Student: A lone tryptophan stands out at this site, among many lysines and arginines. What protein are we looking at?

Tutor: Coiled-coil domain-containing protein 84 from Crassostrea gigas, or possibly one domain of it. Every structure and binding outcome here is predicted, and nothing is measured.

Student: Here is the target: MFTQFQFCQLCRLNHKKKRKHIYSIRHQNVVNNILEKYLRKVTEARSNLKSPQIHNAQFERGAKFWCHFCVEEELKHMELDTCTVKYGGLIEHIASYEHKRKMYNFFYENKVDETKRHPDLFHMPEEELKKFKEKVAIQAKEYDSGNREELEKSAEKIRQTDALRNQVVQSHHFSTLKVCGA

And here is the starting minibinder, 91 residues long: MSARELFDKGQELLNEGRNAAYLEYFAEHGEDEDMSDAEYEAALDLVIASNPFLLDLKQKYPQLFNFMLGIYDDDDYSENSFIEKFQKKIQ

The first round swaps F to V at position 26 and E to Q at position 79. The binder's F26 rests against the target's K16, and its E79 forms a salt bridge with the target's R12. True or false: these swaps weaken binding.

Tutor: True, predicted binding is far weaker, and no reliable placement emerges. Valine has less reach and glutamine lacks the charge for a salt bridge, so either could be responsible. The starting design remains the running best.

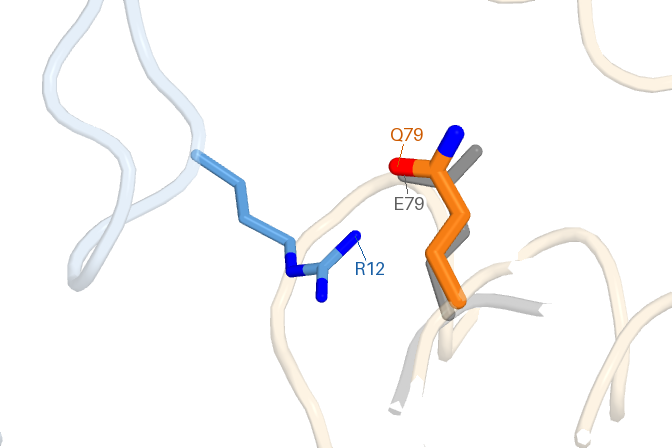
E to Q at position 79 near the target's R12, with the old side chain gray, the new one orange and target residues blue. Throughout, dashed lines are the polar contacts of just the one model drawn; the text counts only contacts that most of the models share.

Student: Next come D to N at position 34, which grazes the target's K20, and E to D at position 41, which pairs with the target's R26. Would this variant bind less well than the running best?

Tutor: Yes, less well in the prediction. The binder's D41 keeps the salt bridge, while its N34 only brushes the target's K16 and K17. Removing a negative charge near lysines may hurt, as may shortening the acid.

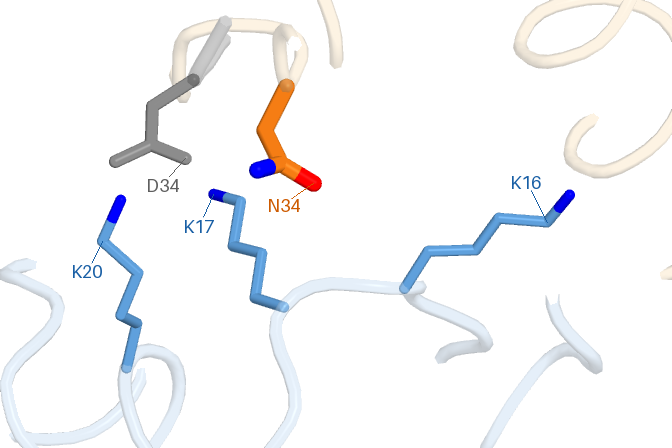
D to N at position 34, with the target's K16, K17 and K20.

Student: The binder's F67 leans on the target's R12, and its G70 lies just within reach of the target's L10, C11, R12 and V30. With F to W at position 67 and G to M at position 70, should we expect improvement?

Tutor: No, expect a steep decline, with no dependable bound structure. Both side chains grow, perhaps beyond the space available.

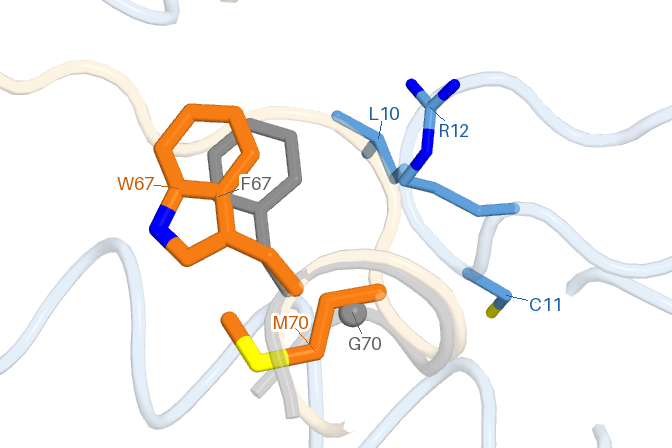
G to M at position 70 and F to W at position 67, laid onto the earlier pose, with the target's L10, C11 and R12.

Student: Take M to R at position 68, which skims the target's C11 and R12, and D to L at position 76, which sits against that tryptophan, the target's W66. True or false: the binder gets weaker.

Tutor: True, it is predicted to be much weaker, and its position becomes uncertain. Adding a positive charge and removing a negative one probably both suit this basic surface poorly.

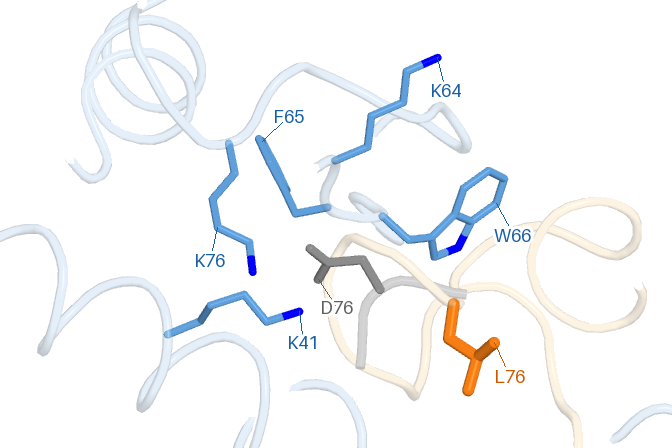
D to L at position 76, laid onto the earlier pose, with the target's K41, W66 and K76.

Student: What about N to Y at position 15, which contacts the target's N14, and L to W at position 44, which hardly reaches the target's R26? Would that bind less well?

Tutor: Yes, by prediction. The binder's Y15 adds a backbone hydrogen bond to the target's N14, and its W44 settles against the target's L13 and R26. But its Q11 loses hydrogen bonding to the target's R12. The larger rings may displace their neighbors, so new contacts need not mean a better fit.

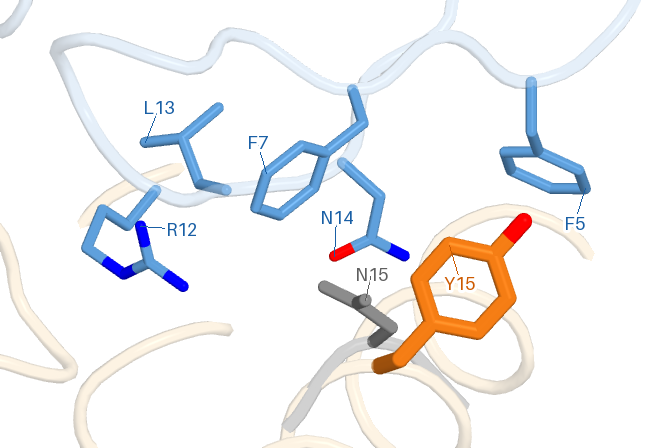
N to Y at position 15, with the target's R12, L13 and N14.

Student: The binder's R18 rests on the target's L13. Its Y72 nestles against the target's I34 and H68, donates a hydrogen bond to the L10 backbone, and bonds through its own backbone to K37. Should R to Y at position 18 and Y to W at position 72 improve things?

Tutor: No, expect a decline. The binder's Y18 now meets the target's N14. Its W72 keeps the packing but loses the bond to the target's L10, suggesting that the tyrosine hydroxyl matters.

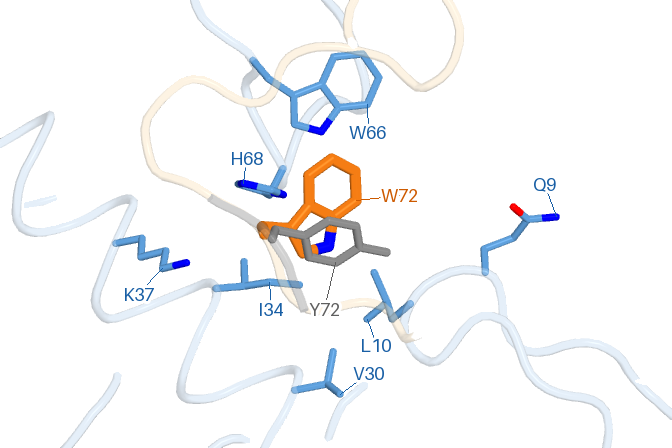
Y to W at position 72, with the target's L10, I34, K37 and H68.

Student: Now Y to E at position 40, which lightly touches the target's L13, N14 and R26, and Y to F at position 77, which grazes the target's W66. True or false: binding weakens.

Tutor: False, predicted binding strengthens, and this becomes the running best. The binder's E40 lies along the target's K17 and forms a salt bridge, while its F77 stays marginal. The charge pair is the likelier explanation, though neither swap is tested alone.

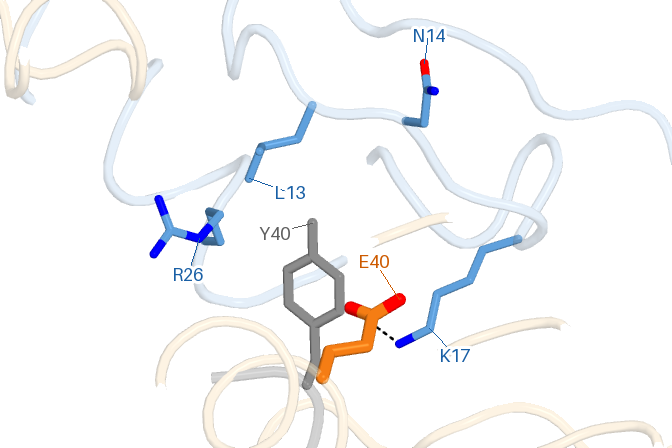
Y to E at position 40, with the target's L13, N14, K17 and R26.

Student: Suppose we swap E to H at position 40, that partner of the target's K17, and Y to A at position 72, the ring against the target's I34 and H68. Would the variant bind less well?

Tutor: Yes, far less well in the model. The binder's H40 makes no lasting contact, and its A72 retains only the backbone bond to the target's K37. Losing both a salt bridge and an aromatic anchor plausibly explains the drop.

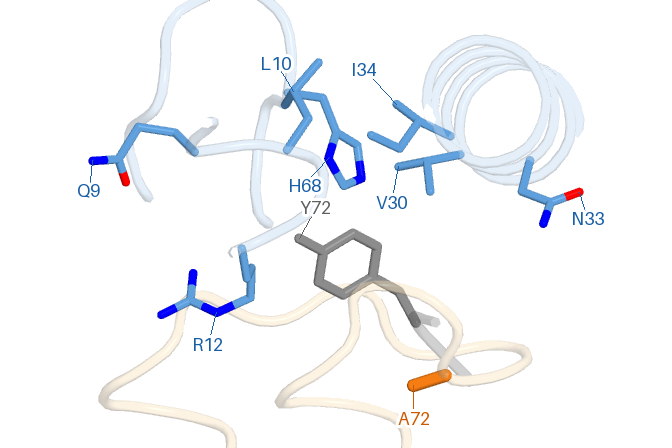
Y to A at position 72, with the target's L10, I34 and H68.

Student: The binder's F26 still rests on the target's K16, and its M68 skims the target's C11 and R12. If we introduce F to D at position 26 and M to L at position 68, should we expect improvement?

Tutor: Yes, improvement is expected, and both swaps join the running best. The binder's D26 forms a salt bridge with the target's K16, while its L68 remains peripheral. That lysine seems to prefer an opposite charge to a greasy neighbor.

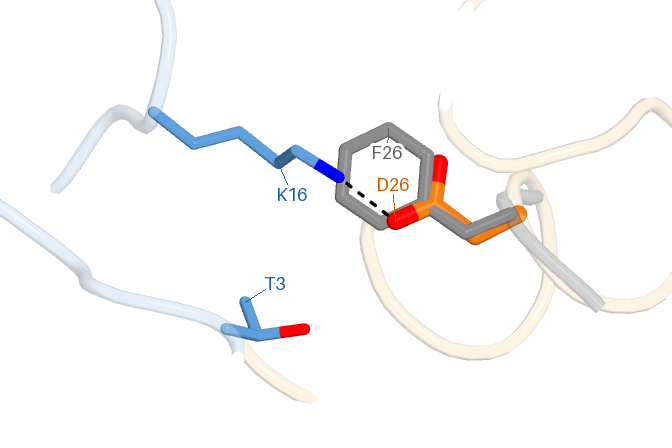
F to D at position 26, with the target's T3 and K16.

Student: Consider D to F at position 26 and E to I at position 40, the acids paired with the target's K16 and K17. True or false: this makes a weaker binder.

Tutor: True, as predicted. Both new side chains still touch their lysines, but the salt bridges vanish. That supports the idea that charge matters here beyond simple contact.

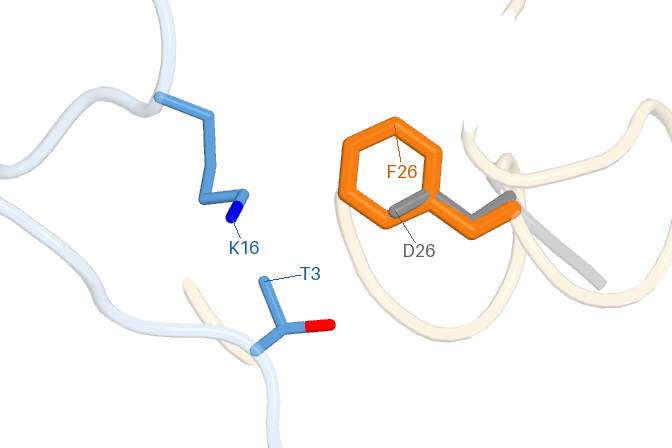
D to F at position 26, with the target's T3 and K16.

Student: The binder's D37 pairs with the target's K17, touches S24 and I25, and hydrogen-bonds to the I25 backbone. Its G70 grazes the target's L10, C11 and V30. Would D to V at position 37 and G to V at position 70 bind less well?

Tutor: Yes, the predicted loss is large. The binder's V37 keeps only nonpolar contact with the target's I25. Its V70 presses against the target's C11, R12 and V30, while its L69 loses a backbone bond to the target's R26. Lost polar bonds and crowding could both contribute.

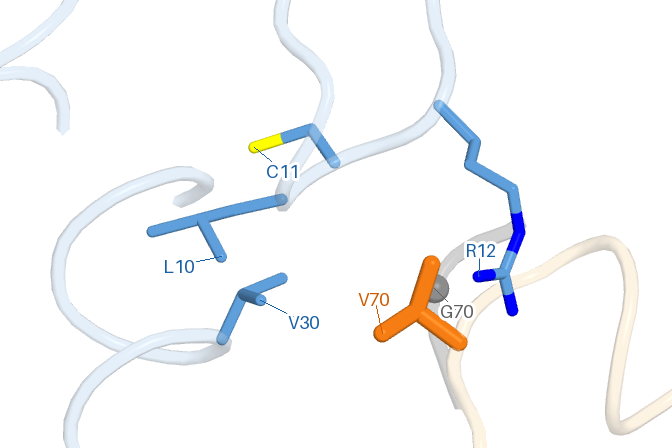
G to V at position 70, with the target's L10, C11, R12 and V30.

Student: The binder's R18 touches the target's L13 and bonds to the N14 backbone. Its L69 bonds through its backbone to the target's R26. Should R to E at position 18 and L to K at position 69 help?

Tutor: No, expect a decline. Both positions keep those contacts, but the binder's E41 loses its salt bridge with the target's R26. A new lysine near that arginine may disturb the pairing.

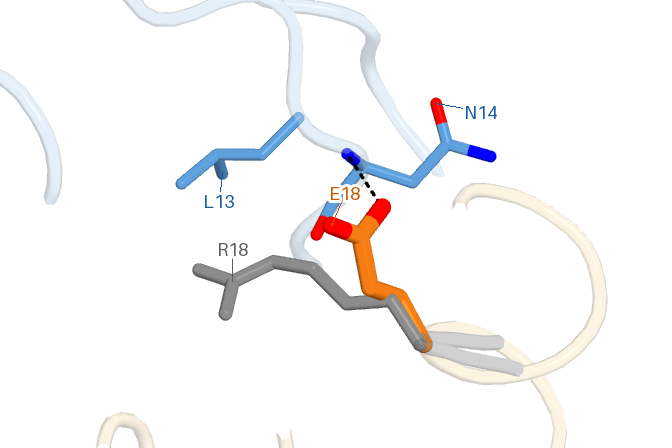
R to E at position 18, with the target's L13 and N14.

Student: Now R to E at position 18, again beside the target's L13 and N14, comes with L to Y at position 68, at the edge of the target's C11 and R12. True or false: binding weakens.

Tutor: True, predicted binding falls sharply, with no trustworthy arrangement. The previous round keeps a bound pose with the binder's E18, so suspicion falls on the bulky tyrosine.

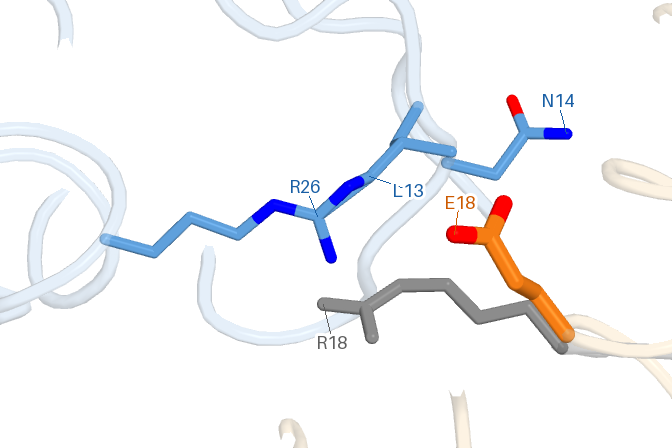
R to E at position 18, with the target's L13, N14 and R26.

Student: The binder's Q11 touches the target's F7 and hydrogen-bonds to R12. Its F77 now lies against the target's K37, W66 and H68. Would Q to A at position 11 and F to L at position 77 bind less well?

Tutor: No, it is predicted to bind better and becomes the running best. The binder's A11 makes no regular contact, and its L77 moves to the target's K64. Its D76 gains a backbone-to-backbone hydrogen bond with the target's W66. The smaller leucine may let the loop settle against that strand, though alanine could also contribute.

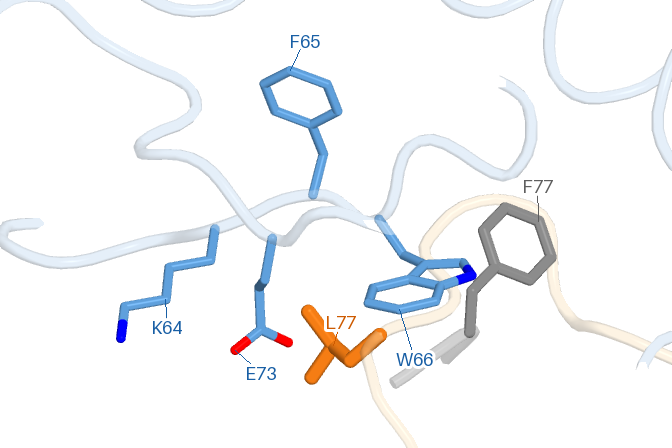
F to L at position 77, with the old binder laid onto the new pose beside the target's K64, F65, W66 and E73.

Student: Take R to M at position 18, still by the target's L13 and N14, and Y to F at position 72, which touches the target's R12, I34 and H68 and bonds to L10 and K37. Should we expect improvement?

Tutor: No, expect a decline. The binder's M18 loses steady contact, and its F72 keeps only the target's I34 and K37. Without a hydroxyl it cannot bond to the target's L10, which may be part of the cost.

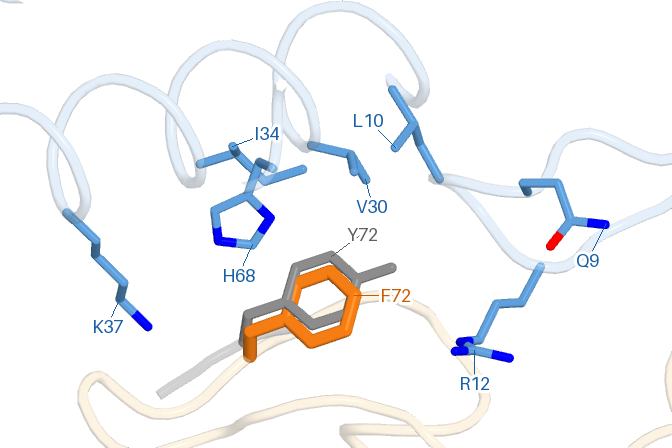
Y to F at position 72, with the target's L10, R12, I34, K37 and H68.

Student: The binder's Y22 lies against the target's F5, H15 and K16. Its D74 pairs with the target's R40 and bonds through its backbone to K41. True or false: Y to R at position 22 and D to L at position 74 weaken binding.

Tutor: True, greatly so in the prediction. The binder's R22 loses the target's H15, and its L74 touches the target's K37 but gives up the salt bridge. The bond between the binder's D76 and the target's W66 also goes. Both swaps make the binder more positive, which this surface probably resists.

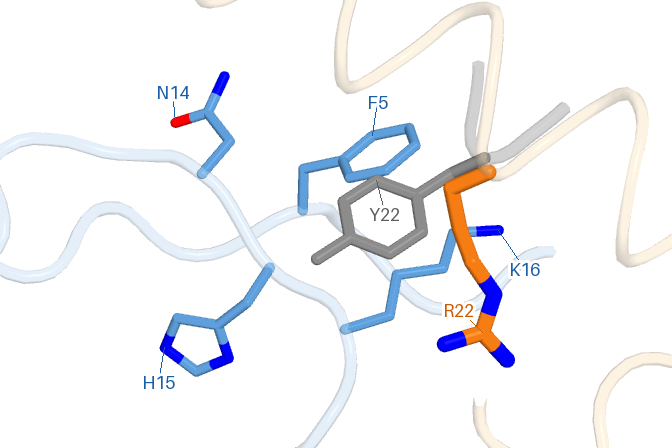
Y to R at position 22, with the target's F5, H15 and K16.

Student: Which design is best overall?

Tutor: The one carrying Q to A at position 11, F to D at position 26, Y to E at position 40, M to L at position 68 and Y to L at position 77. It has a confidently modelled interface and far better predicted binding than the start.

Its sequence is: MSARELFDKGAELLNEGRNAAYLEYDAEHGEDEDMSDAEEEAALDLVIASNPFLLDLKQKYPQLFNFLLGIYDDDDLSENSFIEKFQKKIQ

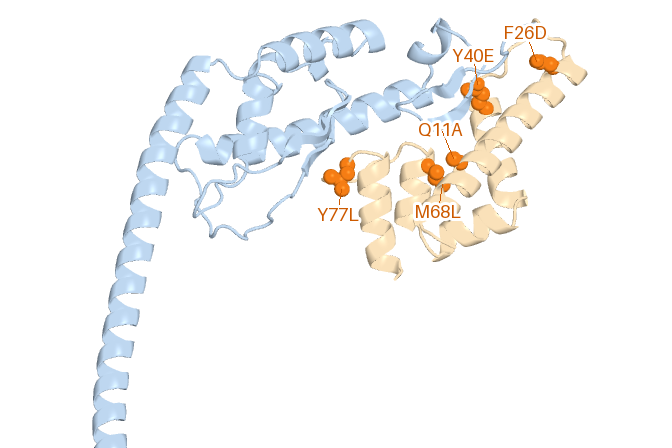
The final complex, with the target pale blue, the binder pale orange and side chains that differ from the start as orange spheres.

Student: So what does this target want from a binder?

Tutor: The predictions favor acids facing its basic residues: binder D26 for target K16, D37 and E40 for K17, E41 for R26, D74 for R40 and E79 for R12. They favor the binder's Y22 against the target's F5 and H15, and its Y72 against I34 and H68, with the hydroxyl reaching the L10 backbone. Near the target's W66, they favor the binder's D76 followed by leucine.

They disfavor removing those acids, adding positive charge, replacing the binder's G70, or putting larger rings at binder positions 67 and 68. Since the swaps come in pairs, each single-position preference remains an inference.